Engineer: The target is an EcsC family protein from Planctomycetota, possibly a single domain of it: MNDESASSSSWLVHQWVIAGIISAGARFVPIPFVDEQVQKRCRRFVVQQTLVAHRSSLTSEDLASFYSTDSGCLGGCLGMVVRAPLKLLLFPIRKIVTIFTSVRGVPLEIMRTVLIGRTLDRYLETGWLSKTTLKEDGLPSRAMQMRTAFEIAYAQMDWRTLRAAMSDALGTVDQWKAAAVSGAQKVFAHNEEAVEQTESIPAIEASANKVQSVLKRSETLALFAEFDHRFDEAIQDLRKNVHP

The starting design is this nanobody: QVQLQESGGGLVQAGGSLRLSCAASGRTYEIFPMGWFRQAPGKEREFVATISLDGEKTYYTDSVKGRFTISRDNAKNTVYLQMNSLKPDDTAVYYCAAPRGATYFYYRPEEYNYWGQGTQVTVSS

Predicted structure:
């Protein structure tokens, strides 16, 4: 055994990071709701690459509920929170919120995208995810169980230090934002396969290298281990109240 | 709560074979890989083998490759260790273990929350 097989391959992590940067760049595209579609395509790319790395018989569609951009009710529930006389004033509330949080939200979107890949990678290694086992009597699908556990674990974490480190790292790369926007526009115009093509853009590659260096720090590895632990506990907790 | 019960240990002559069984109960068996560890007198507990839930991914410590085979029967919630061509150096207490989560470090004992009581394997020369 070796420690390299005990963690995701450097190439696969690189793919997750590139997708995360592109996904985060969608926040700066001045077209309504483009960010949600680009983010979905970037997440699909991450899932596809991770499935290929494991030679899994699963498709990204089999796991759609795991990586959906509908994070519980947050994205879809904004209109319901503000119901009656303010409907007109809240259109387009999602884009307004994105504008106010665009710079602050970039590291968080990268982190979420990477964690989607990392979590899938770990659970494919266990053998728990297969074509014949995704649906379970008396339980949500395993993809939905993973989605629920992801949101629980993510919400319990203190991401402030990592967010700052990633913001600082991206800030050292000239034109990273413009490159990420260009990549997001390409993904929007085509599909998730375009994410792979953005690797040739020098500012994207430089940004990915900077982000990967942050991800390799001992404090970041410890933080991801804490996330992993919370995720694994959440999966087990979801299954405790169901009897054979 | 997960409970693990090993069986199948005993005394065997060098070159012989034994098959260890680990009966598992609880939710951890249904999600995560399972492992076998061993501890010889005066030594630390060491990794022997692990198997993924679907049986498709198996890993072995170098000293047992080609001689030991890990397998599982999920209908019976049981993991097996078939030990062939046994050597006196294989003498140890063998433990079945279940991990605390989906770890990459399946060879590390500290990644495992649940342990059986152990079964003694003694290989005489």
């Amino acid at each position: 055994m070796n420690d390299e097989s005990a963690s995701s391959s450097s190439w696969l992590v690189h793919q997750w990071v590139i997708a995360g940067i592109i996904s985060a760049g969608a926040r700066f595209v001045p077209i309504p709701f483009v960010d949600e579609q680009v983010q979905k395509r970037c997440r699909r790319f991450v899932v596809q690459q991770t499935l290929v790395a494991h030679r899994s018989s699963l498709t990204s569609e089999d796991l759609a509920s795991f990586y959906s951009t509908d994070s519980g009710c947050l994205g879809g529930c904004l209109g319901m929170v503000v119901r009656a006389p303010l409907k007109l004033l809240l259109f387009p509330i999602r884009k307004i919120v994105t504008i106010f949080t665009s710079v602050r939200g970039v590291p968080l979107e990268i982190m979420r995208t990477v964690l989607i890949g990392r979590t899938l990678d770990r659970y494919l290694e266990t053998g728990w995810l297969s074509k014949t086992t995704l649906k379970e009597d008396g339980l949500p699908s395993r993809a939905m169980q993973m989605r629920t556990a992801f949101e629980i674990a993510y919400a319990q974490m203190d991401w402030r230090t990592l967010r700052a480190a990633m913001s600082d790292a991206l800030g050292t790369v000239d034109q990273w934002k413009a490159a990420a926007v260009s990549g997001a526009q390409k993904v929007f115009a085509h599909n998730e396969e375009a994410v792979e093509q953005t690797e040739s853009i020098p500012a994207i590659e430089a940004s990915a290298n900077k982000v990967q260096s942050v991800l390799k720090r001992s404090e970041t590895l410890a933080l991801f281990a804490e996330f992993d632990h919370r995720f694994d506990e959440a999966i087990q907790d979801l299954r405790k109240n169901v009897h054979p | 709560q997960v409970q693990l019960q090993e069986s199948g240990g005993g005394l065997v002559q060098a070159g012989g074979s034994l098959r260890l069984s680990c009966a598992a109960s609880g939710r951890t068996y249904e999600i995560f890989p399972m492992g076998w560890f061993r501890q010889a007198p005066g030594k630390e507990r060491e990794f022997v083998a692990t198997i993924s839930l679907d049986g498709e991914k198996t890993y072995y410590t170098d000293s047992v490759k080609g001689r030991f085979t890990i397998s599982r029967d999920n209908a019976k919630n049981t993991v097996y260790l078939q030990m062939n061509s046994l050597k006196p150096d294989d003498t140890a207490v063998y433990y079945c273990a279940a991990p605390r989560g989906a770890t990459y470090f399946y060879y590390r004992p500290e990644e495992y929350n649940y342990w059986g009581q152990g079964t003694q394997v003694t290989v005489s020369s």

How does it sit?

Analyst: Every structure and binding effect here comes from computation, not experiment, and numbering runs sequentially along each chain. The binder's CDR1 rests on target Y123, T126, W128, Q236 and R239. CDR2 meets the end of a target helix and the following loop, L124 to W128. CDR3 reaches target D121, R122, D232, Q236 and the N-terminus. The best design so far is the parent sequence for each round.

Engineer: What does S52→G do in CDR2?

Analyst: It ranks far lower and is dropped. Binder S52 only grazes target E125, T126 and G127, yet with glycine the complex has no reliable placement. The serine may support the loop's shape, which a more flexible glycine could loosen.

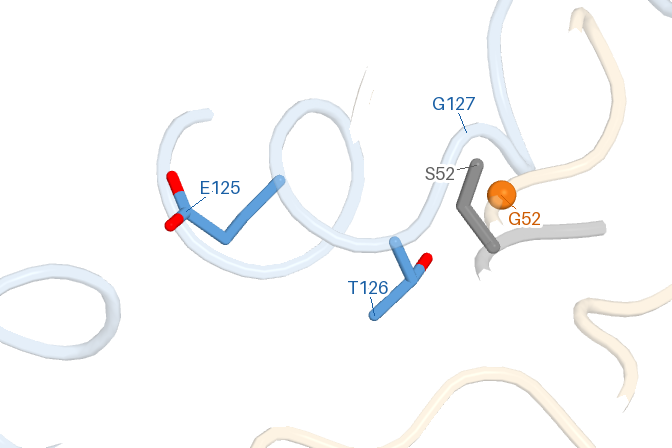
S52→G beside target E125, T126 and G127, with the old side chain gray, the new one orange and target residues blue. Here and below, any dashes link polar atoms that lie close in one sampled model; a bond that most other predictions lack is treated as absent in the text.

Engineer: And I31→Y in CDR1 with S52→A?

Analyst: The pair is predicted to bind much worse, so the parent sequence stays. Binder I31 lies against target Y123, W128 and R239, whereas the variant finds no dependable pose. Tyrosine could crowd that patch, and alanine again removes the serine hydroxyl, but the effects can't be separated.

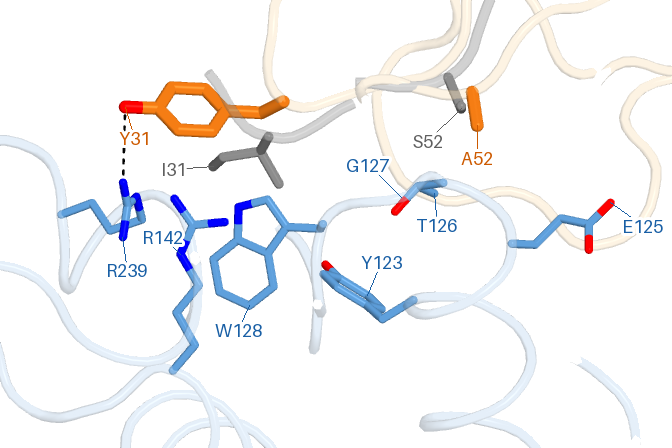
I31→Y and S52→A with target Y123, E125 to W128 and R239.

Engineer: What about Y104→L and Y107→N in CDR3?

Analyst: They rank about level with the parent sequence and aren't kept. Binder Y104 hydrogen-bonds to target S8 and D121; leucine simply leans on D121, R122 and E125. Binder Y107 trades a hydrogen bond to target D3 and contact with M1 and A6 for asparagine touching E4, and framework F47 leaves target M1. Those N-terminal contacts appear replaceable.

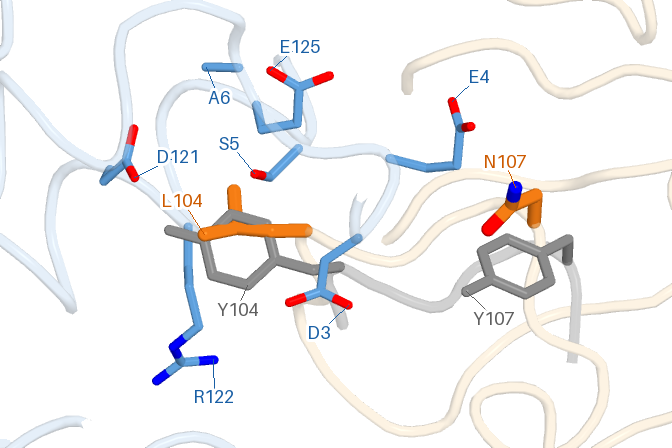
Y104→L and Y107→N with target D3 to A6, D121, R122 and E125.

Engineer: How does R100→P fare in CDR3?

Analyst: It is a predicted loss and is set aside. Both residues make a backbone hydrogen bond to target Q236, so the contacts don't explain it. Proline may constrain the loop unfavorably.

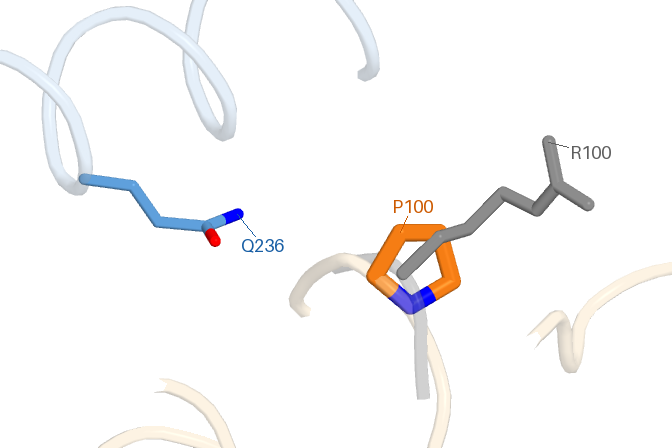
R100→P beside target Q236.

Engineer: Take D54→E with Y59→I, both in CDR2.

Analyst: Together they are predicted to diminish binding sharply, and neither is kept. In the parent sequence, D54 sits against target G127 and Y59 hydrogen-bonds to target E125. Glutamate is longer and isoleucine can't make that bond, so either might explain why the variant has no trustworthy pose.

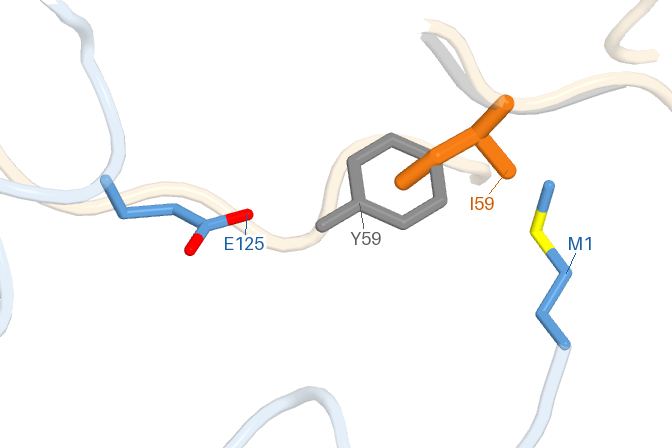
Y59→I, laid onto the earlier design's pose, with target M1 and E125.

Engineer: What happens with G101→A in CDR3?

Analyst: That is a large predicted loss, leaving the parent sequence unchanged. Binder G101 just brushes target D232, but an added methyl makes the placement uncertain. It lies between binder R100 and A102, whose backbones both bond to the target, so the loop probably needs glycine's small size or backbone freedom.

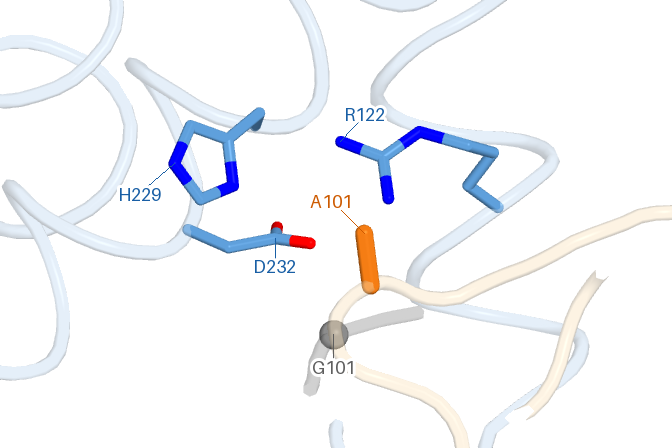
G101→A near target R122, H229 and D232.

Engineer: And R27→L in CDR1 with Y106→F in CDR3?

Analyst: This pair ranks higher and becomes the parent sequence. Binder R27 only skims target K240, H243 and P244, while leucine settles against K240, possibly helped by removing a positive charge near that lysine. Binder Y106 hardly meets target S5, whereas phenylalanine rests on M1. Binder F32 also picks up target D232. Neither edit can take the credit alone.

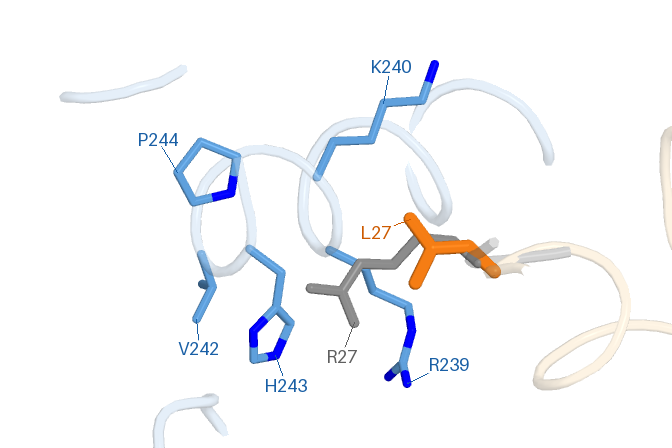
R27→L beside target R239, K240, H243 and P244.

Engineer: What comes of K57→S in CDR2 with Y107→V?

Analyst: The variant ranks far lower and is discarded. Binder K57 lies along target E125, and Y107 touches target M1 and bonds to D3; afterward no pose is credible. Serine gives up reach and a positive charge beside a glutamate. The earlier tolerance of asparagine at 107 casts suspicion on K57→S, but valine could matter too.

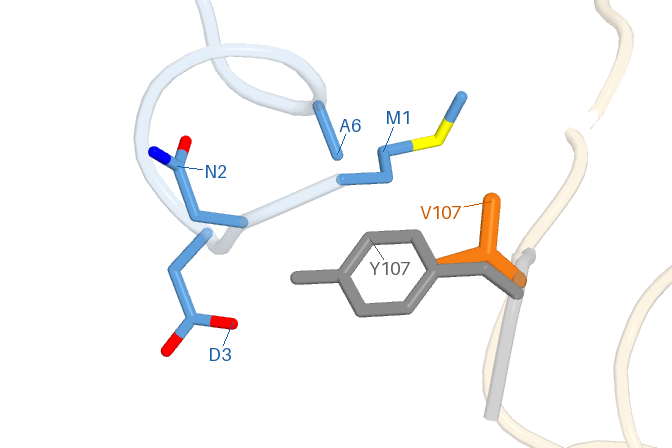
Y107→V, laid onto the earlier design's pose, with target M1, N2, D3 and A6.

Engineer: How about F32→Y in CDR1 with G101→S?

Analyst: Predicted binding is much worse, so the parent sequence holds. Binder F32 nestles against target Y123, D232 and Q236, with G101 near D232, and the variant has no settled placement. Alanine's result at 101 makes serine suspect, though this round can't separate the edits.

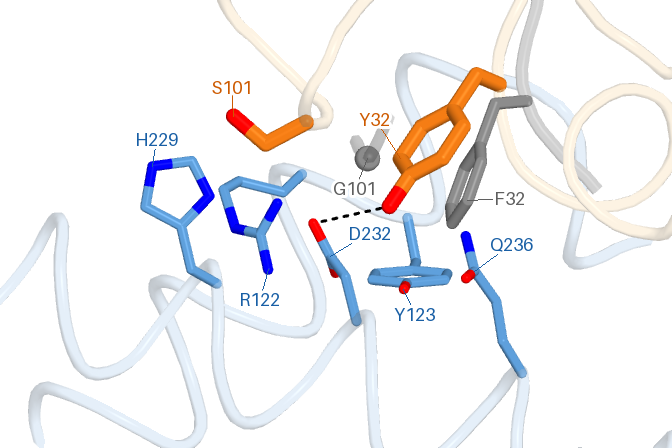
F32→Y and G101→S with target R122, Y123, H229, D232 and Q236.

Engineer: What does D54→N do by itself?

Analyst: It is predicted to diminish binding greatly and isn't kept. Binder D54 merely rests on target G127, yet the similarly sized asparagine leaves the pose unresolved. That contact doesn't explain the result; the carboxylate may help organize CDR2.

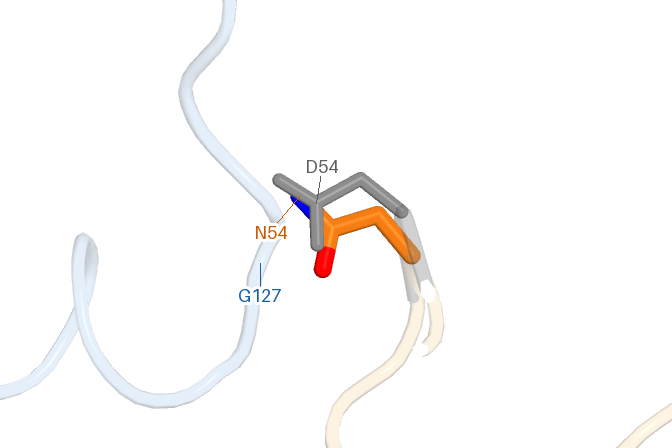
D54→N beside target G127.

Engineer: And F32→Y by itself?

Analyst: It is predicted to boost binding and joins the parent sequence. The ring still lies against target Y123 and Q236, and tyrosine now hydrogen-bonds to both. Those bonds plausibly outweigh its lost contact with target D232 and binder I31's with target I235. This also points to G101→S as the cause of the earlier pair's loss.

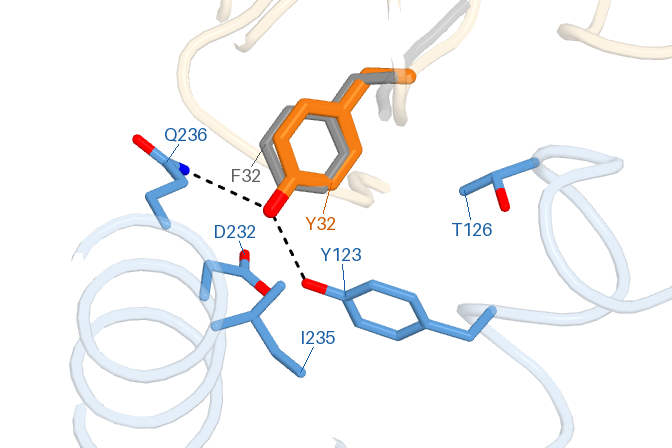
F32→Y among target Y123, T126, D232, I235 and Q236.

Engineer: What about I31→D with D54→T?

Analyst: They bring a large predicted loss and are dropped. Binder I31 covers target W128 and R239, and D54 meets G127, but the variant can't be placed with confidence. Aspartate removes a nonpolar surface from beside tryptophan, and threonine removes the carboxylate at 54. Either could be responsible.

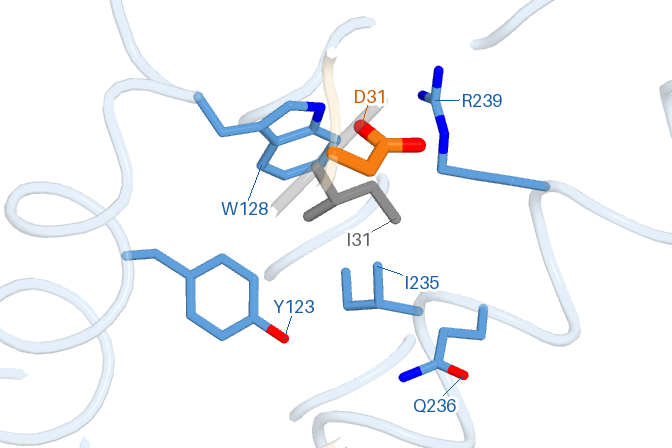
I31→D, laid onto the earlier design's pose, with target Y123, W128, I235, Q236 and R239.

Engineer: How do P33→K in CDR1 and Y107→N fare?

Analyst: They rank lower, and the parent sequence remains. Binder P33 rests on target T126; lysine instead forms a salt bridge with E125. At 107, contact with target M1 gives way to a faint touch on E4. Binder Y32 gains target T126 and W128, and Y59 gains packing on E125, but L27 loses target R239 and K240, and I31 loses W128. CDR1 seems to shift at a cost the salt bridge doesn't repay, though neither edit is isolated.

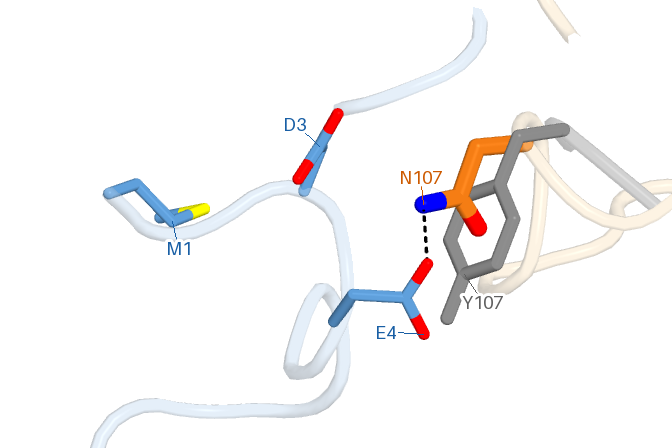
Y107→N near target M1, D3 and E4.

Engineer: And T28→H in CDR1 with Y104→R?

Analyst: The pair is predicted to bind better and is carried forward. Binder T28 has no consistent partner, whereas histidine reaches target Q236. Binder Y104 bonds to target D121 and lies against D121 and R122; arginine rests on S7 and D121. Its charge may suit that aspartate, although no salt bridge is modelled. Binder Y59 also gains packing on target E125. The gain belongs to the edits jointly.

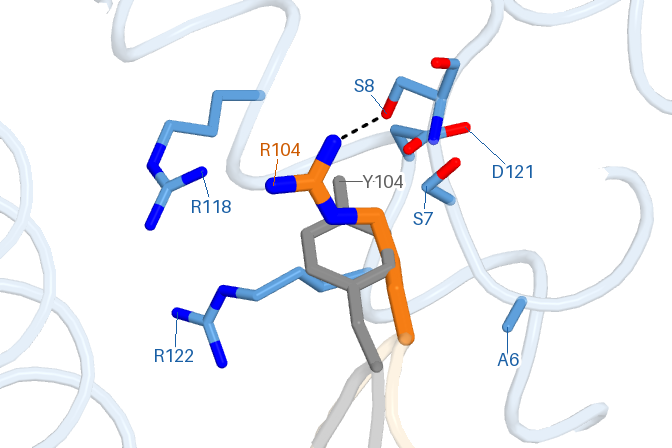
Y104→R with target A6, S7, S8, R118, D121 and R122.

Engineer: What does Y32→L do?

Analyst: It ranks far lower and isn't adopted. Binder Y32 packs against and hydrogen-bonds to target Y123 and Q236, while leucine holds no lasting contact. Binder K57 also loses its bond to the backbone of target L124. Leucine apparently lacks the reach and flat ring that let phenylalanine and tyrosine span this spot.

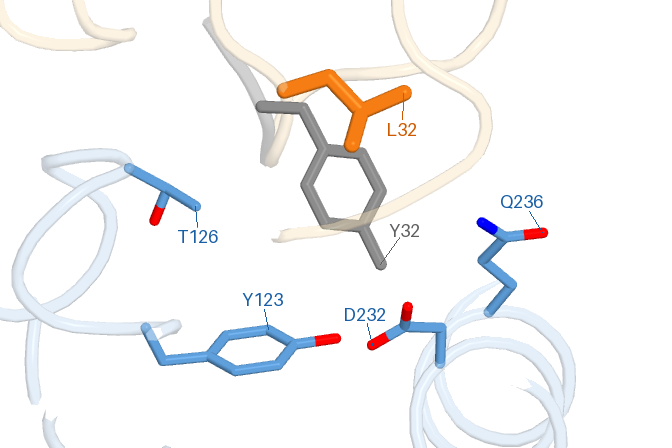
Y32→L among target Y123, T126, D232 and Q236.

Engineer: Which design comes out best overall?

Analyst: The one carrying R27→L, T28→H, F32→Y, Y104→R and Y106→F. It ranks far higher than the start, with a confidently predicted interface: QVQLQESGGGLVQAGGSLRLSCAASGLHYEIYPMGWFRQAPGKEREFVATISLDGEKTYYTDSVKGRFTISRDNAKNTVYLQMNSLKPDDTAVYYCAAPRGATRFFYRPEEYNYWGQGTQVTVSS

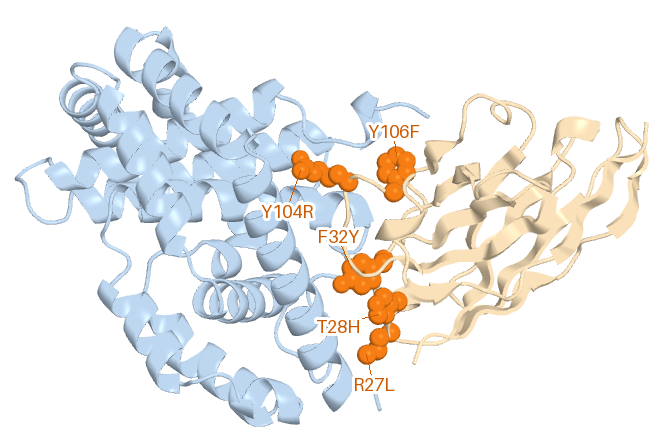
The final complex, with the target pale blue, the binder pale orange and side chains that differ from the start as orange spheres.

Engineer: So what does this target want from a binder?

Analyst: The predictions favor a binder that bridges the target's D121 to W128 stretch and its helical D232 to K240 face. Tyrosine at binder 32 does this best among the residues tried, bonding to target Y123 and Q236. Around it sit nonpolar I31 on target W128 and R239, and P33 on T126. Backbone bonds anchor the loops: binder L53 to target T126, R100 to Q236, and A102 to R122 and D232. Binder K57 and Y59 supply a positive charge and a hydrogen bond at target E125.

At the edges, the predictions favor binder L27 near target K240, H28 on Q236, R104 by D121 and F106 by the N-terminus, though each arrived in a pair. Position 104 seems to accept varied side chains.

They also favor keeping binder S52, D54 and G101, which contact little but probably shape their loops. Avoid leucine at 32 and proline at 100, and be wary of even conservative edits at those three loop positions.